Editing a minibinder against a mycobacterial DUF4439 protein

The target was a DUF4439 domain-containing protein from Mycobacterium, and the sequence used may be one domain of it. Its site combined a helical surface, including a pair of arginines, with a proline-containing loop and a short run of alanines. The binder was a 91-residue miniprotein. All structures and effects on binding described here came from computer prediction, not from experiments.

Target sequence: MTSGKDADNAALCDALAIEHSTVYGYGIVSALSPPTVNDMVVEALGQHRQRRDDVIAMLAARKVNAPVAAAGYQL

Starting binder: MLEFVELVKELMSGDDTEIEVEKGPDHYAIYIYTPKGNYLVIIMDYDDEIYLKIYDIEVAFGGHVTDFDQKFSKPIKDKEELREIVNKFIN

Predicted complex (target, then binder):
């Protein structure tokens, strides 16, 4: 059983990995989507980028090595 | 659309610059990697217009794109407009 601190850090790392994948996915969608939805997709991308950056900052404050974005997600 | 793609390649060509072009059914995606920055230019055919999107992109070790920051997304009329916009956002 991990400690509460270890479990919290693991959850943040898991969240960061999800945000990395989400940022990449919205990026691809924004590039290929029709103009009618462009602004909505770009806004969502920006929100996920901010969440990613917030989690990176939380992990840095906890002195935890942040997971890096995986090479080229396949969607 | 090819004439627009070739103009982007001409504008961005140079030593230490790598350009990769991906073709899809209604668009071209032009990835541009330079020592000063990395960019994605989308030229898309939509509703009888040519649409231009420009991104700053983040690239991880190994050359994989990890983020897309859209700087421009509007229709364009001709190659002179494309030249002006690319020069504004990339150079």
């Amino acid at each position: 059983m991990t400690s509460g601190k270890d479990a919290d850090n693991a959850a943040l790392c898991d969240a960061l990995a999800i945000e990395h994948s989400t940022v990449y996915g919205y990026g691809i969608v924004s590039a290929l989507s029709p103009p009618t939805v462009n602004d909505m997709v770009v806004e969502a991308l920006g929100q996920h980028r901010q969440r990613r950056d917030d989690v990176i900052a939380m992990l840095a404050a906890r002195k935890v090595n942040a997971p890096v974005a995986a090479a080229g997600y396949q969607l | 659309m090819l004439e627009f793609v070739e103009l982007v390649k001409e504008l961005m060509s140079g030593d230490d610059t790598e350009i990769e072009v991906e073709k899809g059914p209604d668009h071209y995606a032009i990835y541009i990697y330079t020592p000063k920055g990395n960019y994605l230019v989308i030229i898309m055919d939509y509703d009888d217009e040519i649409y231009l999107k420009i991104y700053d992109i983040e690239v991880a070790f190994g050359g994989h794109v990890t983020d897309f920051d859209q700087k421009f997304s509007k229709p364009i009329k001709d190659k002179e407009e494309l030249r002006e916009i690319v020069n504004k956002f990339i150079n």

The binder met the target mainly through its strands. Each trial edited the reference, meaning the best design so far, and was compared with it. The starting binder was the first reference.

In trial 1, the predicted effect of L40N+V65I+F68E was much weaker binding. No reliable complex emerged. Binder Phe68 had rested against target Tyr24, Gly27 and Ile28, whereas Leu40 and Val65 only grazed the target. Putting a charged glutamate on that largely nonpolar patch was the probable main cost, although the edits were not separated.

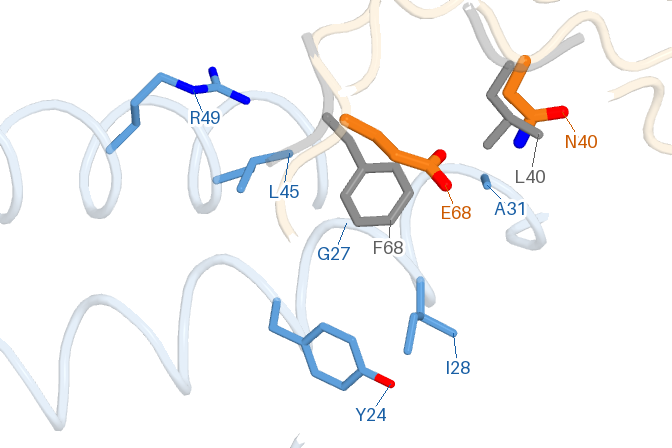
F68E and L40N near target Tyr24, Gly27, Ile28 and Ala31, with old side chains gray, new ones orange and target residues blue. Only one of the repeated predictions is pictured each time, with dashes for its possible hydrogen bonds; the text goes by what most predictions agree on, which may be fewer bonds.

Trial 2, Y51W+D67E, had a compromised predicted affinity. On the binder's fourth strand, Trp51 lay against target Pro35 as tyrosine had. On the fifth, Glu67 preserved the salt bridges to target Arg49 and Arg52. However, binder Lys53 lost its hydrogen bond to target Asn38, suggesting that a larger side chain had disturbed the fit nearby.

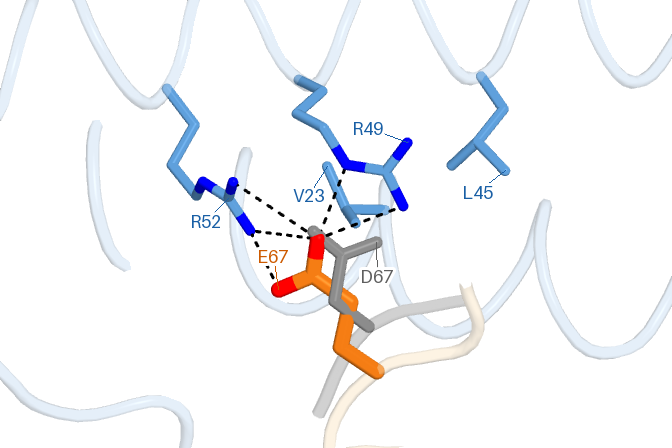
D67E beside target Val23, Leu45, Arg49 and Arg52.

The computed outcome of trial 3, E6K+Y51W+V65I, was a loss of binding. Binder position 6, in the first helix, made no lasting contact, and Ile65 still just brushed target Tyr24. Trp51 again met target Pro35, and the bond from binder Lys53 to target Asn38 again disappeared. As the edit shared with trial 2, the bulky tryptophan was the likeliest cause.

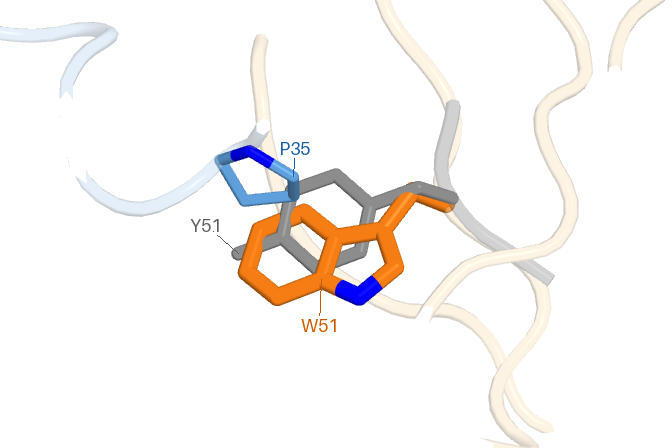
Y51W beside target Pro35.

In trial 4, H27Y+K53Y+T66N was expected to make binding much weaker. Binder Lys53 had donated hydrogen bonds to target Asn38 and the backbone of Ser30 and Ser33. Tyrosine kept only the Ser33 bond, plausibly because one hydroxyl on a rigid ring cannot serve three acceptors as an ammonium group can. Binder Tyr27 still touched target Leu32, but Asn66 gave up threonine's contact with target Ala69, and binder Asp67 no longer packed against target Arg49.

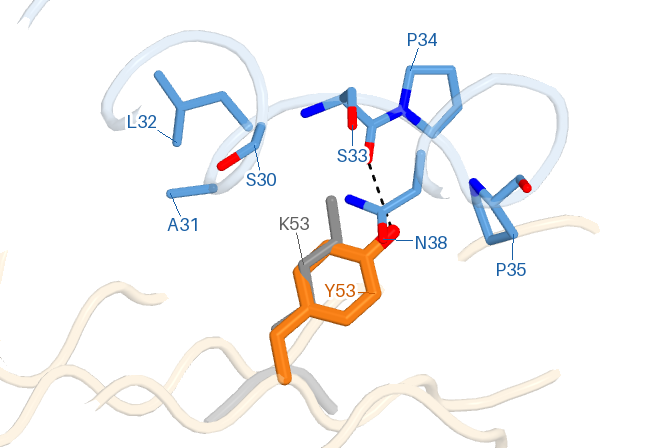
K53Y among target Ser30, Ala31, Ser33 and Asn38.

For trial 5, Y31R+I42K+K53E, predicted affinity was severely compromised. The binder had no dependable placement. Glutamate at binder position 53 would face oxygens to which it could not donate hydrogen bonds. The other edits put positive charges where binder Ile42 had covered target Ala31 and binder Tyr31 had skimmed target Ile28, so any of the three could have hurt.

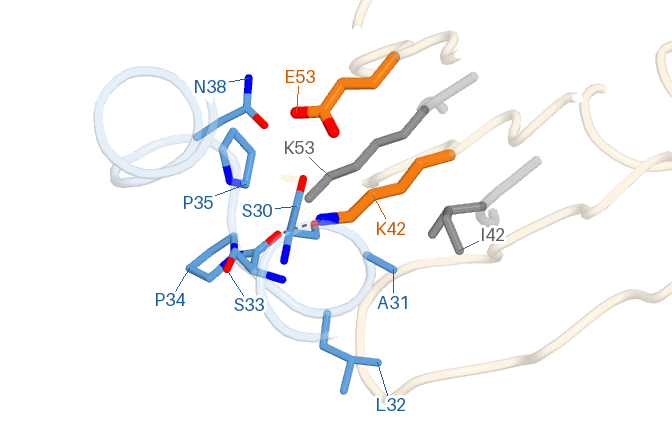
K53E and I42K near target Ser30, Ala31, Ser33 and Asn38.

The modelled outcome of trial 6, I42G+H64F+D69P, was a large loss of binding. The complex was too uncertain to interpret. Glycine removed the binder side chain over target Ala31, and phenylalanine replaced a loop histidine touching target Ala71. Proline entered the binder's fifth strand at a position close to target Arg49. Both glycine and proline tend to destabilize strands, so the binder's sheet may have suffered.

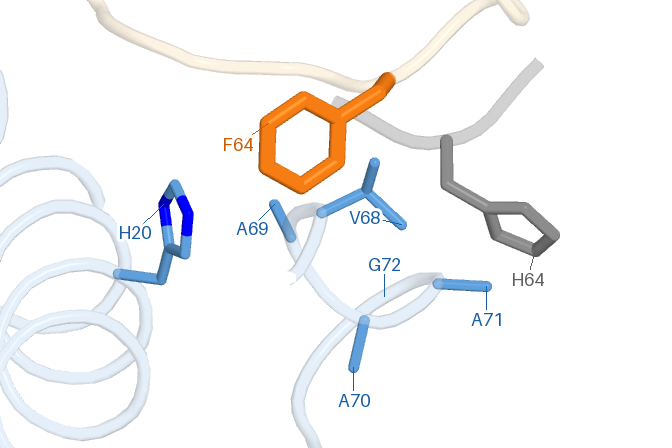
H64F, laid onto the reference pose, near target Ala69, Ala70 and Ala71.

In trial 7, the expected effect of Y46K+Y51H+V65F was far weaker binding. No convincing arrangement was found. Binder Tyr46 had covered target Pro34 and Pro35, with binder Tyr51 also on Pro35. Aromatic faces suit proline rings, and lysine and the smaller histidine probably covered them less well. Phe65 also added bulk to the binder loop beside target Tyr24.

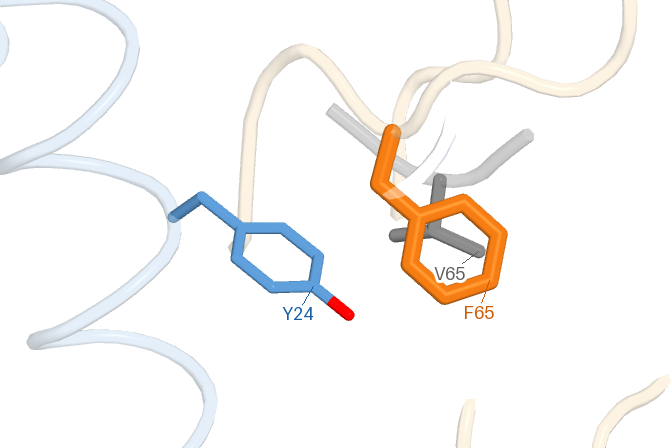
V65F, laid onto the reference pose, beside target Tyr24.

Trial 8, I42A+S73F, had an improved predicted affinity. Binder Ser73, on the fifth strand, had hydrogen bonded to target Asn38. Phenylalanine traded that bond for packing against both Asn38 and Pro35, plausibly burying more of the target loop. Binder Ala42 still reached target Ala31 despite its smaller size. Binder Asp69 gained packing and a salt bridge with target Arg49, while binder Asp67 stopped packing on target Val23 and Arg49. The two edits shared the credit, and this design became the reference.

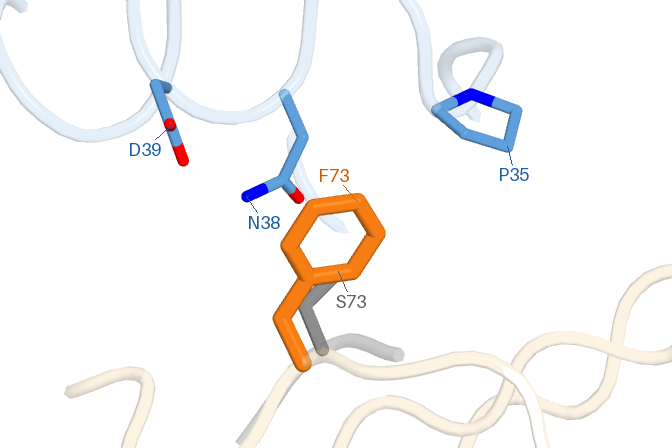
S73F beside target Pro35, Asn38 and Asp39.

The computed outcome of trial 9, L40I+K53G+D67E, was a steep loss of binding. No pose could be trusted. Glycine erased the binder's Lys53 side chain and its three hydrogen bonds, the most obvious explanation. Glu67 had still reached both target arginines in trial 2, and binder position 40 had only slight contact with target Ala31.

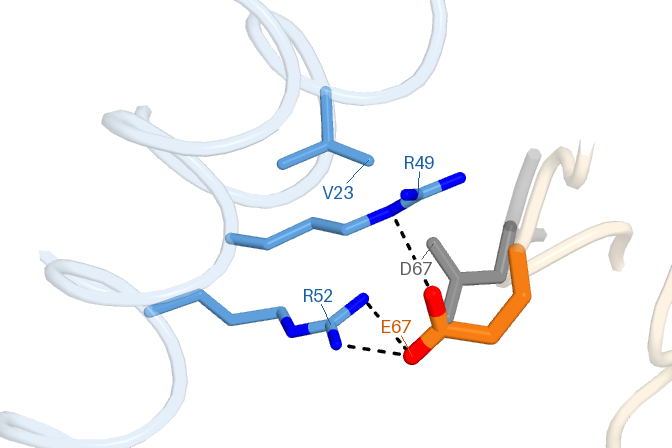
D67E near target Val23, Arg49 and Arg52.

In trial 10, A42S+V65G+F73L was expected to weaken binding greatly. Binder Leu73 touched target Asn38 but missed Pro35, and binder Gly65 lost its light contact with target Tyr24. Binder Ser42 replaced packing on target Ala31 with a hydrogen bond to its backbone. A few new contacts formed elsewhere, including a bond from binder Tyr55 to target Asn38, but apparently could not offset reduced packing or a more flexible binder loop.

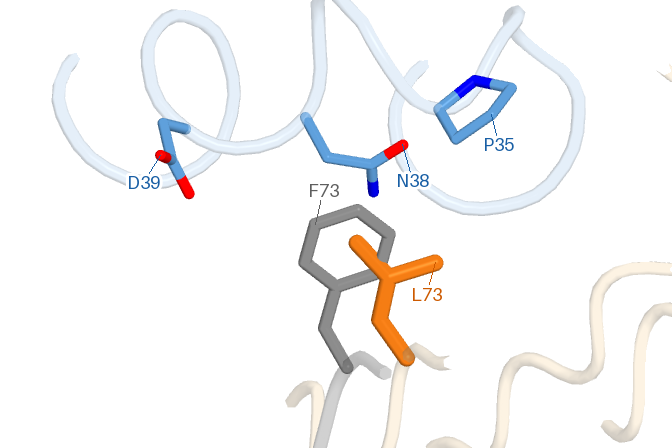
F73L beside target Pro35, Asn38 and Asp39.

For trial 11, L40M+K53P+Y55S, predicted affinity was badly compromised. The binder found no well-defined position. Besides changing its peripheral Leu40, the edits removed both Lys53 and Tyr55, which together anchored its fourth strand to the target. Tyr55 had packed against and hydrogen bonded to target Ser30 and Ala31. Serine was probably too short to substitute, and proline may have distorted the strand.

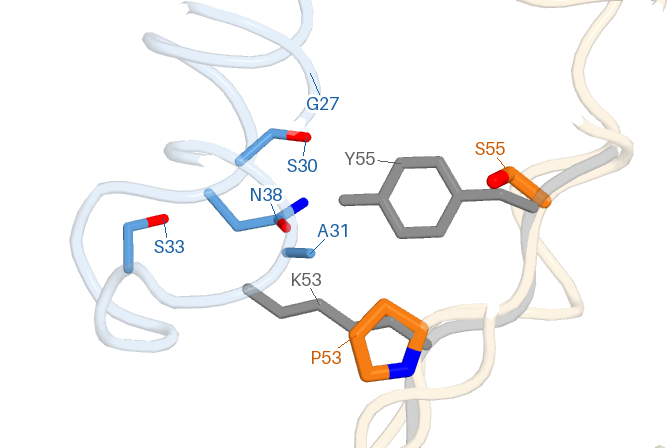
K53P and Y55S, laid onto the reference pose, near target Ser30, Ala31, Ser33 and Asn38.

The modelled outcome of trial 12, Y55M+F68M+F73Q, was a major loss of binding. No credible complex formed. The binder lost three aromatic rings at once, those facing target Ser30, Tyr24 and Pro35 respectively. Flexible methionine and glutamine presumably matched those surfaces poorly, though their individual costs remained unknown.

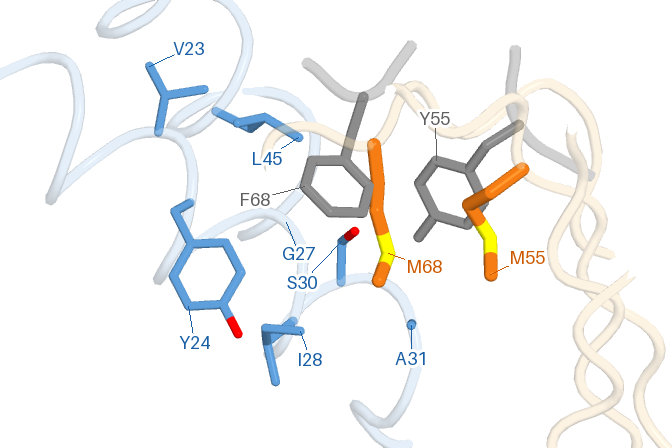
F68M and Y55M near target Tyr24, Gly27, Ile28, Ser30 and Ala31.

In trial 13, the predicted effect of F68N+F73M was much weaker binding. The binder's placement was uncertain. Small, polar asparagine was a poor chemical match for the patch around target Gly27, and methionine offered no flat face to target Pro35. Glutamate, methionine and asparagine at binder position 68 had all accompanied large predicted losses, consistent with a preference for a ring where the target's glycine left room.

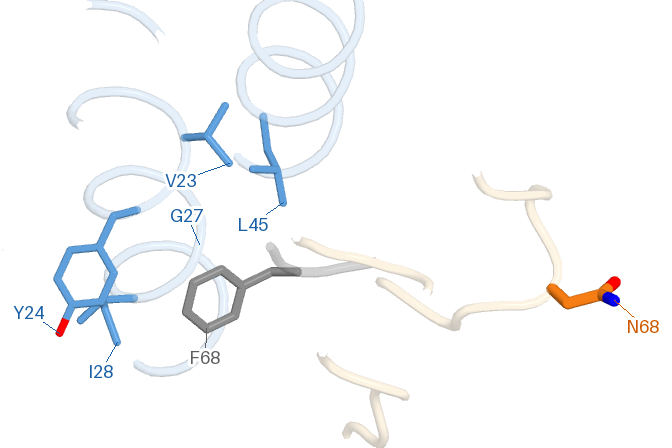
F68N, laid onto the reference pose, near target Tyr24, Gly27 and Ile28.

Trial 14, A42S+Y51N+Y55F, had a compromised predicted affinity. Binder Phe55 still packed on target Ser30 and Ala31, but without a hydroxyl it made none of tyrosine's hydrogen bonds, a plausible cost. Binder Asn51 stayed against target Pro35, and binder Ser42 again bonded to the target Ala31 backbone. Elsewhere, binder Lys53 gained a further bond to target Ser33, while binder Asp69 lost its hold on target Arg49.

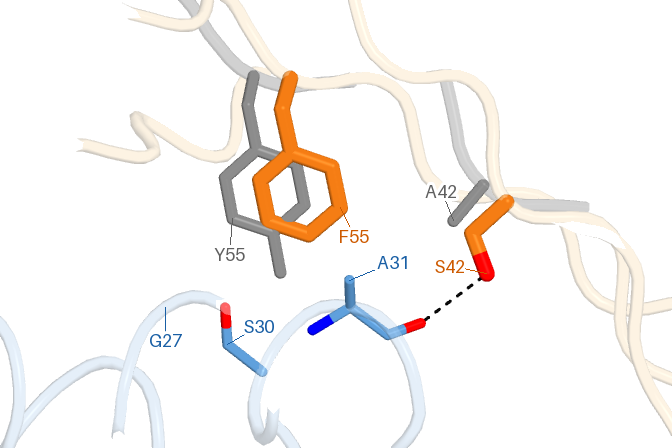
Y55F and A42S beside target Gly27, Ser30 and Ala31.

The computed outcome of trial 15, L40I+K53M, was a large loss of binding. No reliable pose remained. Methionine resembles lysine in shape but lacks its ammonium group, so this pointed to binder Lys53's hydrogen bonds, rather than its bulk, as the important feature. A contribution from L40I, beside target Ala31, could not be excluded.

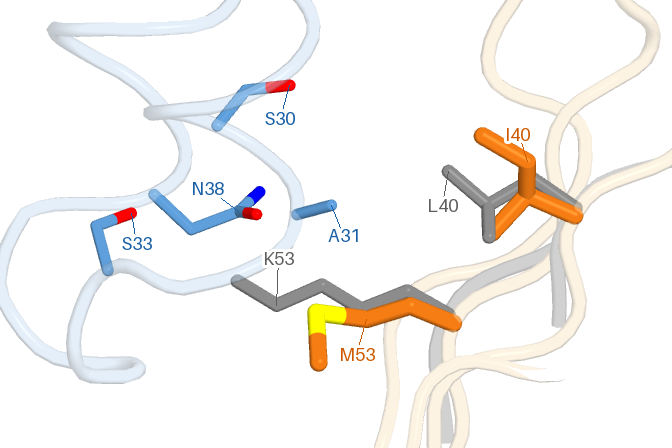
K53M and L40I, laid onto the reference pose, near target Ser30, Ala31, Ser33 and Asn38.

In trial 16, V59K+H64P+F73L was expected to make binding far weaker. The prediction did not settle on a complex. Binder Val59 had made no persistent contact, but His64 had lain against target Ala70 and Ala71, and proline may have reshaped that binder loop. Leucine at binder position 73 had already failed to reach target Pro35 in trial 10.

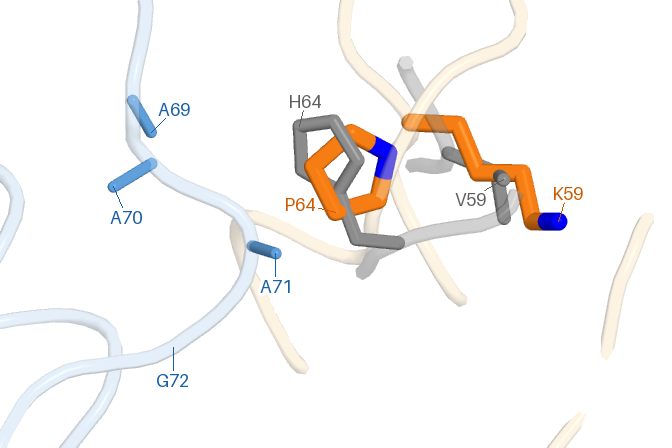
H64P and V59K near target Ala69, Ala70, Ala71 and Gly72.

For trial 17, Y55F+F73Y, predicted affinity was severely compromised. Removing one binder hydroxyl and adding another left no dependable pose. Phe55 could not hydrogen bond to target Ser30 and Ala31, yet the complex had survived that edit in trial 14. A hydroxyl at binder position 73, near target Pro35 and Asn38, may therefore have added a penalty, alone or in combination.

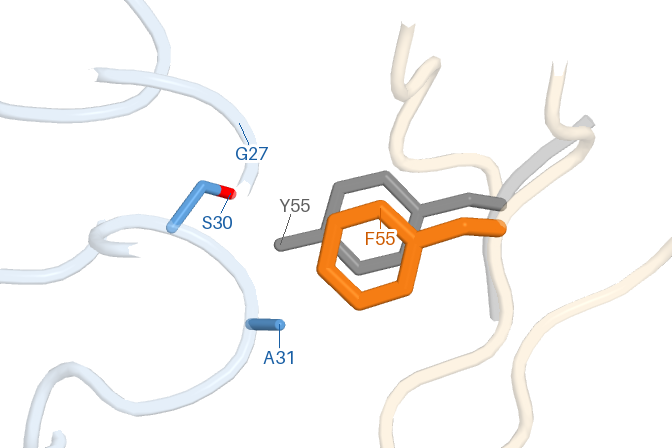
Y55F near target Gly27, Ser30 and Ala31.

The modelled outcome of trial 18, F61E+V65I+D69R, was a gain in binding. Binder Arg69 packed on target Arg49 but replaced a salt bridge with a positive charge close to Arg49 and Arg52, which would normally be unfavorable. In the binder loop, Glu61 made no lasting contact and Ile65 only brushed target Tyr24, so the edited residues' contacts did not explain the result. A small adjustment of the fit may have helped: binder His64 gained a hydrogen bond to the target Ala69 backbone, and binder Asp67 regained packing on target Val23 and Arg49. All three edits were carried forward.

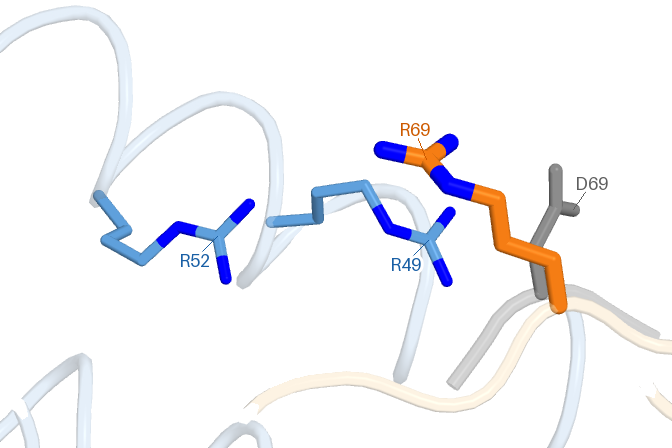
D69R beside target Arg49 and Arg52.

That design was the best overall, carrying I42A+F61E+V65I+D69R+S73F. It had a confidently modelled interface and was predicted to bind far better than the starting binder.

Final binder: MLEFVELVKELMSGDDTEIEVEKGPDHYAIYIYTPKGNYLVAIMDYDDEIYLKIYDIEVAEGGHITDFRQKFFKPIKDKEELREIVNKFIN

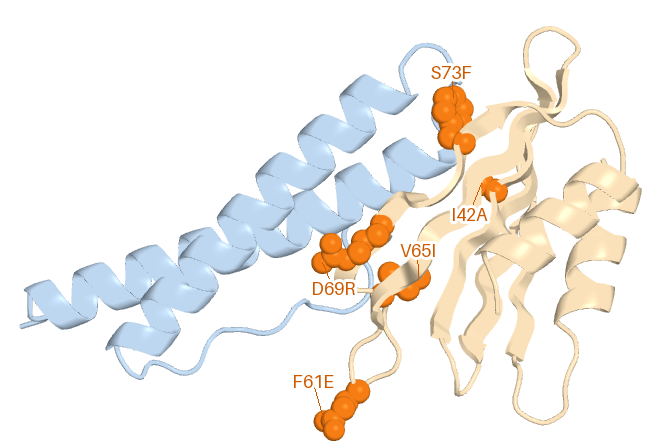
The whole final complex, with the target pale blue, the binder pale orange and side chains that differ from the start as orange spheres.

Although every trial combined edits, the predictions consistently favored hydrogen-bond donors surrounded by aromatic rings. At the center, they favored binder Lys53 and Tyr55, supplying bonds to the target between Ser30 and Asn38. Around these, they favored binder Phe68 over target Tyr24, Gly27 and Ile28, and binder Tyr46, Tyr51 and Phe73 against the target's proline loop. Alanine sufficed at binder position 42. At the edge, the best design kept binder Asp67 paired with target Arg49 and Arg52, and binder His64 against the target's alanines, while position 69 did not need to be acidic. The predictions argued against replacing binder Lys53, removing Tyr55's hydroxyl, exchanging interface rings for flexible or polar side chains, enlarging Tyr51 to tryptophan, and putting glycine or proline into the binding strands.